# Designing a minibinder for hydroxymethylpyrimidine phosphate kinase

The target is hydroxymethylpyrimidine phosphate kinase from Lactobacillales, possibly just one domain of it. Its binding site combines exposed strands, neighbouring helices and a glycine-rich loop.

Target sequence: MRGQVPQTVTIAGSDSGGGAGVQADLKTFQAREVFGTSIFVALTAQNTKGVQQSLPVPRSFIEAQFASLADDFHIHAAKTGMLYDQEHVQTVADCYQKHSFGPLTVDPVMIAKGGHSLLKEEAIQTIKKNFYLKLTY

Starting binder, 67 residues: GPEDRPIYVLTDEDFAEFDPWLARLLREIAGFSEDERSRRLYEAEMRRTIIATSLFIDKMREHRRRN

Backbone model:
Amino acid sequence: MRGQVPQTVTIAGSDSGGGAGVQADLKTFQAREVFGTSIFVALTAQNTKGVQQSLPVPRSFIEAQFASLADDFHIHAAKTGMLYDQEHVQTVADCYQKHSFGPLTVDPVMIAKGGHSLLKEEAIQTIKKNFYLKLTY
Amino acid sequence: GPEDRPIYVLTDEDFAEFDPWLARLLREIAGFSEDERSRRLYEAEMRRTIIATSLFIDKMREHRRRN
Repeated sequence: MRGQVPQTVTIAGSDSGGGAGVQADLKTFQAREVFGTSIFVALTAQNTKGVQQSLPVPRSFIEAQFASLADDFHIHAAKTGMLYDQEHVQTVADCYQKHSFGPLTVDPVMIAKGGHSLLKEEAIQTIKKNFYLKLTY
Repeated sequence: GPEDRPIYVLTDEDFAEFDPWLARLLREIAGFSEDERSRRLYEAEMRRTIIATSLFIDKMREHRRRN
């Protein structure tokens, strides 16, 4: 255990601007000296002025990303970021129950932009309903 | 043990230093043009993302030390 580089995964959307999303998470993983991997739930065309377009990743492809990581990697912990909408939150929750990657940290600022019906509180409630577990710090 | 797989939901307390800073930032930019406001909001999102992910790494490392 000591001396091994921990493996982590971020489950989030892309940010073409690089300042948030999977891009920011991978940069932070590298700077903090952990081996980072990713599961994309959506792609965004995004810059400092906002999100111009969003392209959600289908459920089956999110499932495939989980399966690929679970088949070959030893992920020690996972973090969620922007999860697009309530259906994608449900997909991630279902996949995590099937392919748990250890402790999960949820950033509850899960905002979908692009005219979809997702509300942040609804996404948080879906995660809480599916992952009601003891929270220890 | 290795089967202990908690879920941590980040709270306002985890972001305590950041939340007061963010509230001040939002008050300061209310008078900016739409473009200037958008850029400052993006900067705030970037900083929050980095903080959240650093907190995640801290929690993961703490969990590994205890288990």

The binder pairs a short strand with target L104 and V106 and lays its second helix across the site. All structures and outcomes here are computed predictions about the interface, not measurements. Each variant is built on the best design so far, the incumbent. Residues belong to the binder unless marked as the target's.

## Variant 1

Problem: What would you expect E45A, R48Q and I57Q to do to binding?

Solution: Weaken it greatly, the prediction says. In the incumbent's second helix, E45 touches target A20, R48 forms a salt bridge with target D107, and I57 rests against target F29, R32 and V34. Losing charge pairing and hydrophobic cover may hurt, but the variant cannot be placed reliably.

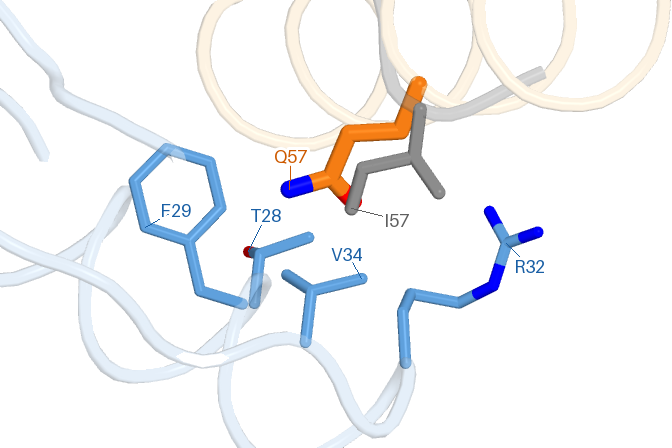
I57Q overlaid on the earlier pose near target F29, R32 and V34, with the old side chain gray, the new orange and target residues blue. These views use one predicted model apiece and draw its polar contacts as dashes; the text follows the consensus of the predictions, so the two can differ.

## Variant 2

Problem: Do R5P, T53Y and M60L strengthen or weaken the complex?

Solution: They are predicted to weaken it severely, leaving no dependable pose. T53 originally hydrogen-bonds to target D25 and K79, where tyrosine may be too bulky, though the other changes could contribute.

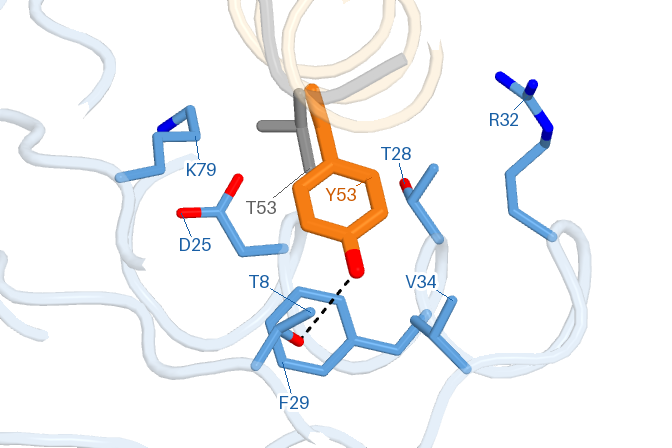
T53Y among target D25, T28, F29 and K79.

## Variant 3

Problem: Rank E45D, T49Y and M60L against the incumbent: which design binds more strongly?

Solution: The incumbent, as modelled. D45 trades target A20 for a salt bridge with target K113, Y49 reaches target M110, and L60 leaves target P6 and T8. Meanwhile Y42 loses packing against target D15 and N47, so the losses may outweigh the gains.

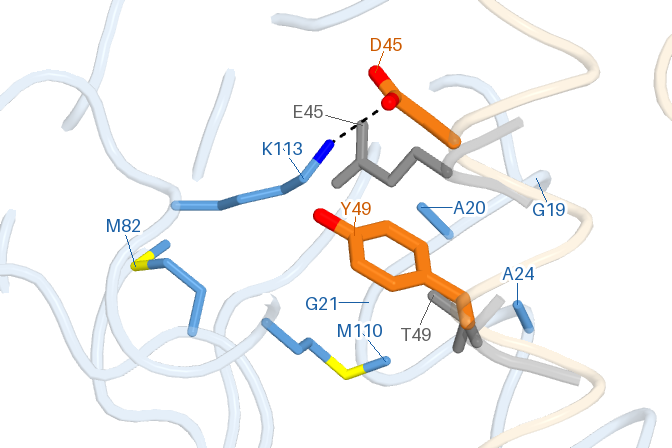
T49Y and E45D near target A20, M110 and K113.

## Variant 4

Problem: How should R39M, E45D, F56W and K59R affect binding, if at all?

Solution: Expect much weaker binding. No trustworthy pose emerges. Tryptophan may overfill the pocket around F56, and methionine lacks the polar group that R39 offers target T48.

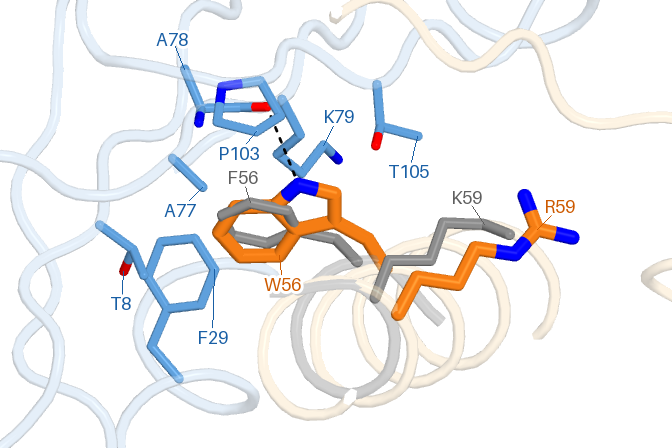
F56W and K59R beside target F29, K79 and T105.

## Variant 5

Problem: Do I7V, R37L, M46E and T49Q strengthen or weaken the complex?

Solution: They strengthen it in the prediction, and this variant becomes the incumbent. Q49 keeps touching target A20 and adds hydrogen bonds to target D25 and the backbone of target G21. V7 loses target L135, E46 stays against target G19, and L37 has no stable contact. Glutamine's longer polar reach plausibly helps, although it is not tested alone.

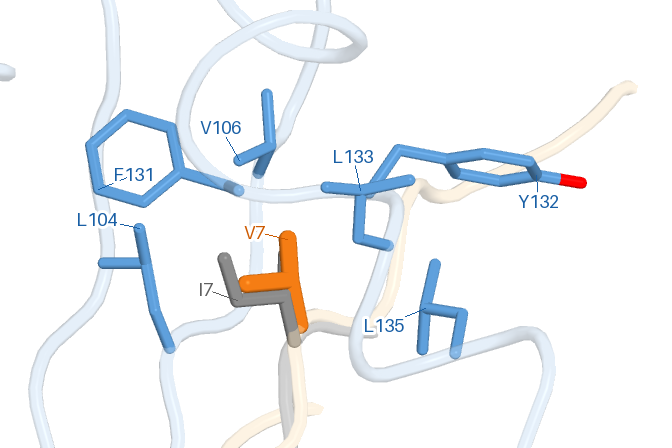
I7V near target L104, F131 and L135.

## Variant 6

Problem: Which binds more strongly, the incumbent or a variant with V7E, Y8F and V9I?

Solution: The incumbent is predicted to. E7 gives up target L104 and F131, hydrophobic partners that probably suit a charge poorly. F8 exchanges backbone pairing with target L104 and V106 for contacts with target P103 and T105, while I9 moves from target P108 to Y132.

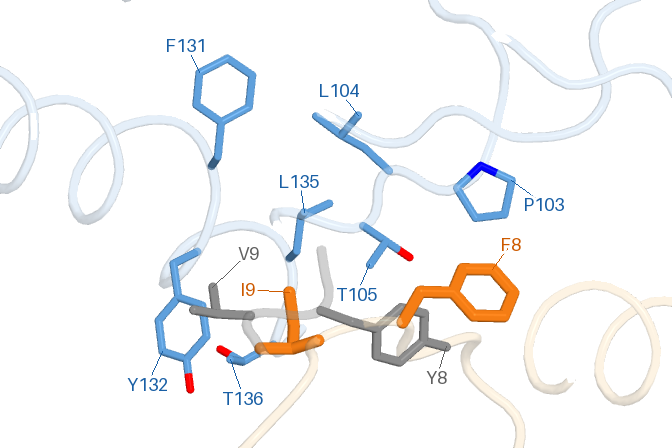
Y8F and V9I beside target P103, T105 and Y132.

## Variant 7

Problem: What would you expect Y8K to do to binding?

Solution: Probably nothing, by the computation, so the incumbent stays. The pose shifts and positions 6 and 8 lose their backbone pairing. New contacts, from L26 to target I124 and from S38 to target T48 and K49, may compensate.

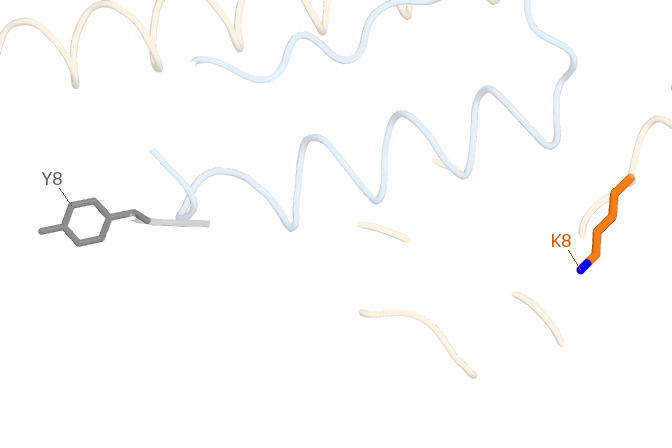
Y8K, with the old binder overlaid on the new pose and no target residue close enough to draw.

## Variant 8

Problem: Do Y8F, V9F, L10I and I57Y tighten or loosen the complex?

Solution: They loosen the modelled complex drastically, and its pose is uncertain. Positions 8 to 10 normally follow the target's strand, with L10 against target T105 and D107. Reshaping this stretch, or crowding target F29 with Y57, could spoil the fit.

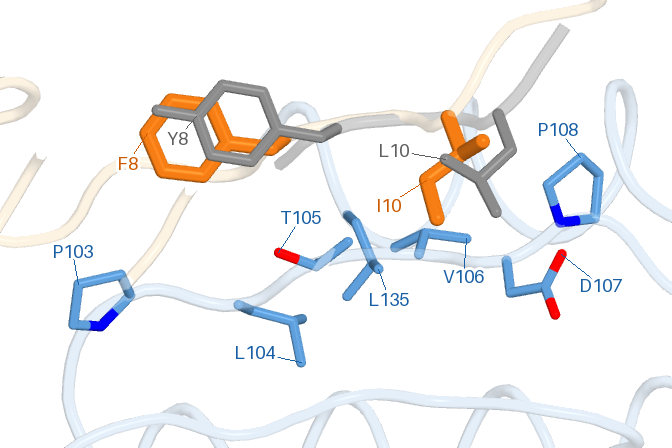
Y8F and L10I along target L104, T105, V106 and D107.

## Variant 9

Problem: Rank R5Y, F15S and F56L against the incumbent.

Solution: The incumbent has the stronger predicted binding. Y5 gains target Y96 and L104, and S15 loses only a glancing contact. L56 no longer reaches target T8 and A77, which suggests an underfilled pocket.

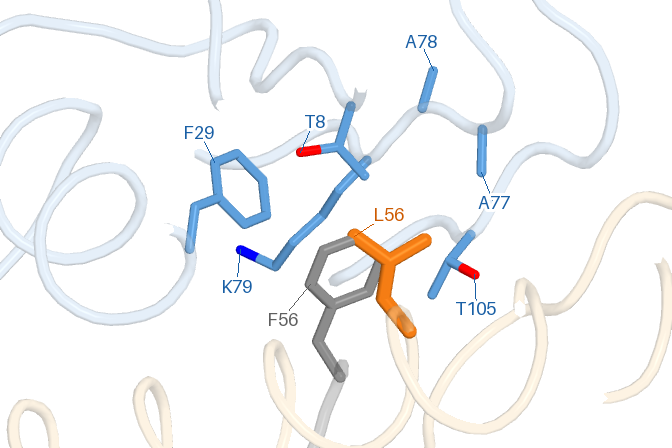
F56L among target T8, F29, A77 and K79.

## Variant 10

Problem: What should S38N, S54N and H63F do to binding?

Solution: Expect them to strengthen it, and all three carry forward. N38 adds a hydrogen bond to the backbone of target K49, N54 retains one to target R32, and F63 stays against target P103. The added bond or a less polar ring against proline may help, but their effects cannot be separated.

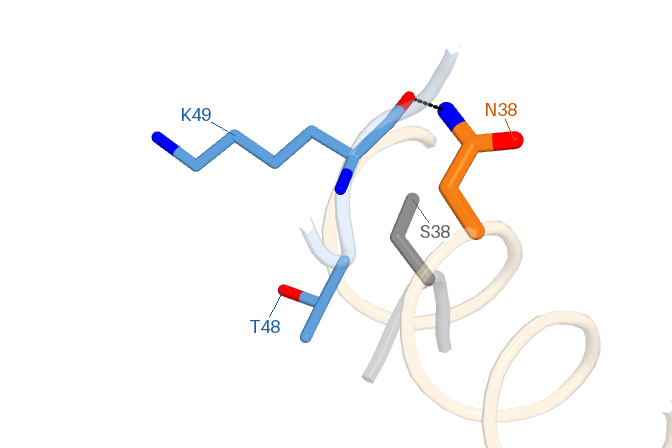
S38N beside target T48 and K49.

## Variant 11

Problem: Does R24E strengthen or weaken the complex?

Solution: Neither, as predicted, so R24 stays. This first-helix position has no lasting target contact with either charge, which may explain its tolerance.

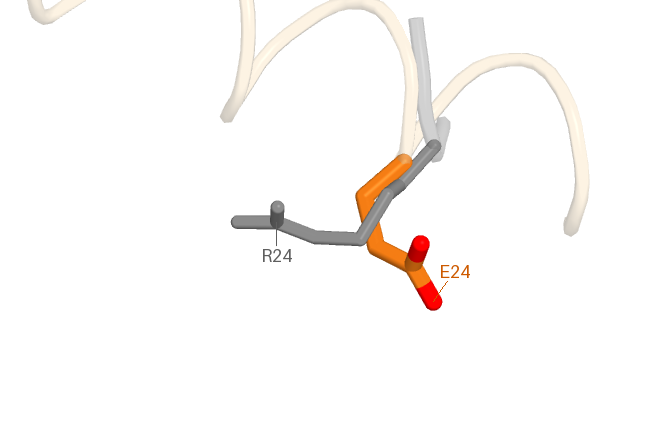
R24E, with no target residue near enough to show.

## Variant 12

Problem: Which binds more strongly, the incumbent or a variant with L10Y, R39A, F56A and F63V?

Solution: The incumbent, by a wide computed margin. The variant finds no reliable placement. Alanine probably leaves the F56 pocket empty and removes R39's packing against target T48, though the other changes also alter interface residues.

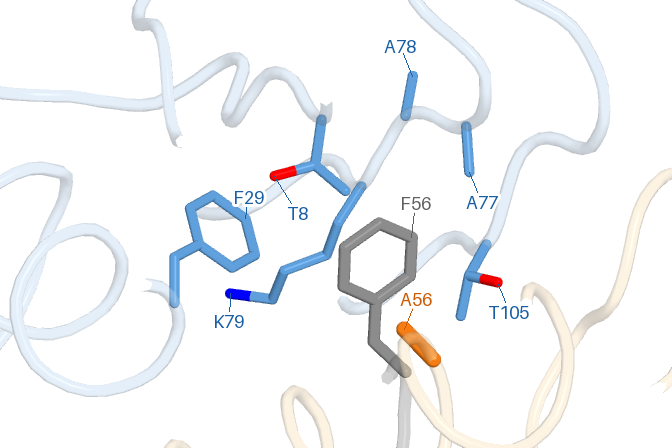
F56A among target T8, F29, K79 and T105.

## Variant 13

Problem: What effect would you expect from R61F?

Solution: Essentially none on predicted binding, and it is not kept. R61 hydrogen-bonds to the backbone of target R32 but sits near that residue's positive charge. F61 instead touches target P6 and V34, while I57 loses the latter, apparently an even trade.

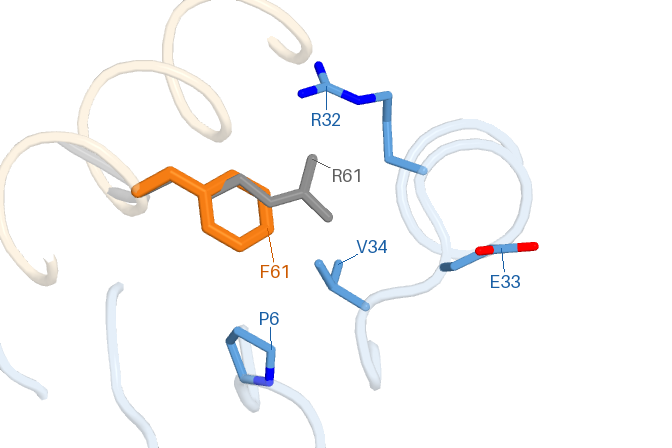
R61F near target P6, R32 and V34.

## Variant 14

Problem: Do Y8L, F56Y and F63L strengthen or weaken the complex?

Solution: They weaken it sharply in the model, with no credible pose. Tyrosine may bury an unpaired hydroxyl in the F56 pocket, but the leucines also remove rings beside the target's strand.

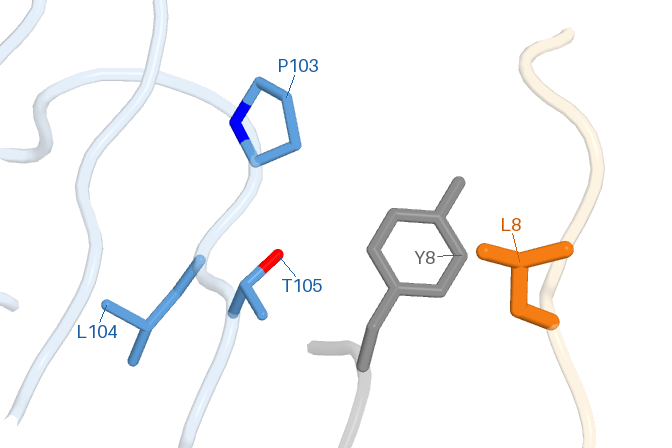
Y8L overlaid on the earlier pose beside target P103, L104 and T105.

## Variant 15

Problem: Rank D19N against the incumbent.

Solution: The variant is predicted to bind more strongly and takes over. It removes a negative charge from the first helix, but neither residue steadily touches the target, so the contacts do not explain the gain.

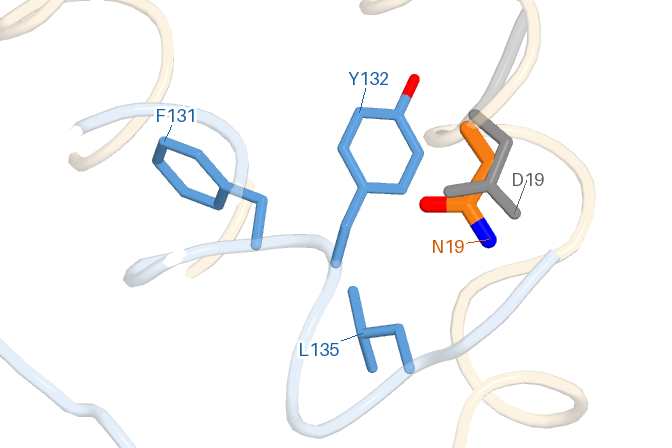
D19N near target F131, Y132 and L135, with the old binder overlaid on the new pose.

## Variant 16

Problem: How should E3S, L26E and K59L affect binding?

Solution: Expect no real difference, so the incumbent stands. Positions 3 and 26 make no persistent contact, and position 59 only grazes target T105 before and after.

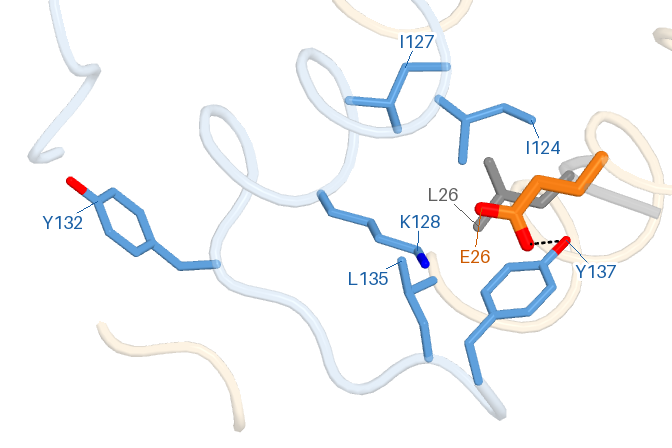
L26E near target I124, I127 and K128.

## Variant 17

Problem: Do F32Y, E34H, L41Y and R48V strengthen or weaken the complex?

Solution: The predicted complex is far weaker, with no settled pose. In the incumbent, L41 lies against target I127 and R48 pairs with target D107. Crowding the first contact or losing the salt bridge could be responsible.

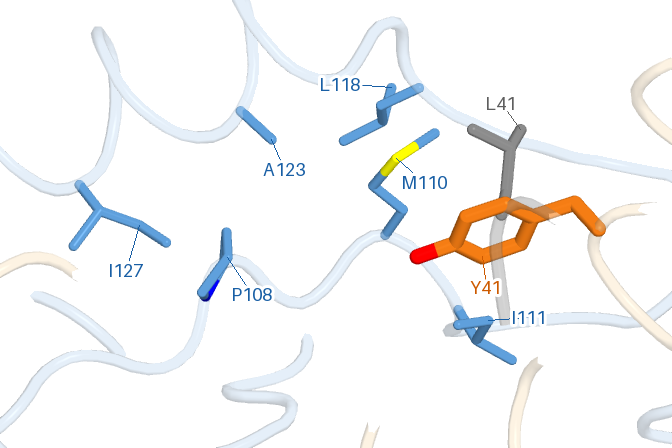
L41Y near target I111, A123 and I127.

## What this target wants

The best design is variant 15, predicted to bind far better than the start. It carries I7V, D19N, R37L, S38N, M46E, T49Q, S54N and H63F.

Final sequence: GPEDRPVYVLTDEDFAEFNPWLARLLREIAGFSEDELNRRLYEAEERRQIIATNLFIDKMREFRRRN

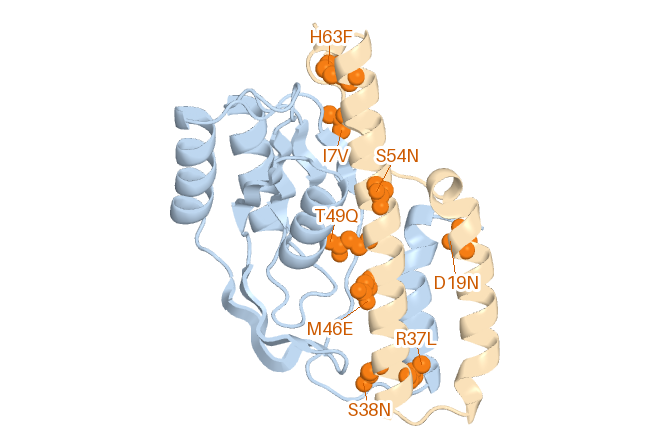
The final complex, with the target pale blue, the binder pale orange and changed side chains as orange spheres.

Most changes come in groups, so preferences at single positions are inferences. The predictions favor a hydrophobic anchor on the second helix: F56 in the pocket lined by target T8, F29, A77, A78, K79 and T105, supported by I57 and M60. Along the target's strand, they favor nonpolar V7 and L10 with backbone pairing, although Y8K shows that a shifted pose can do about as well.

Around that anchor, they favor polar side chains that reach partners: Q49 and compact T53 at target D25, R48 at target D107, Y42 at target D15 and the glycine-rich loop, and N38 at target K49. N19 is also preferred, for unclear reasons, while positions 3, 24, 26, 59 and 61 tolerate at least one substitute.

The predictions argue against resizing F56 or giving it a hydroxyl, putting bulk at position 53, making position 57 polar or larger, charging position 7, and removing the R48 salt bridge.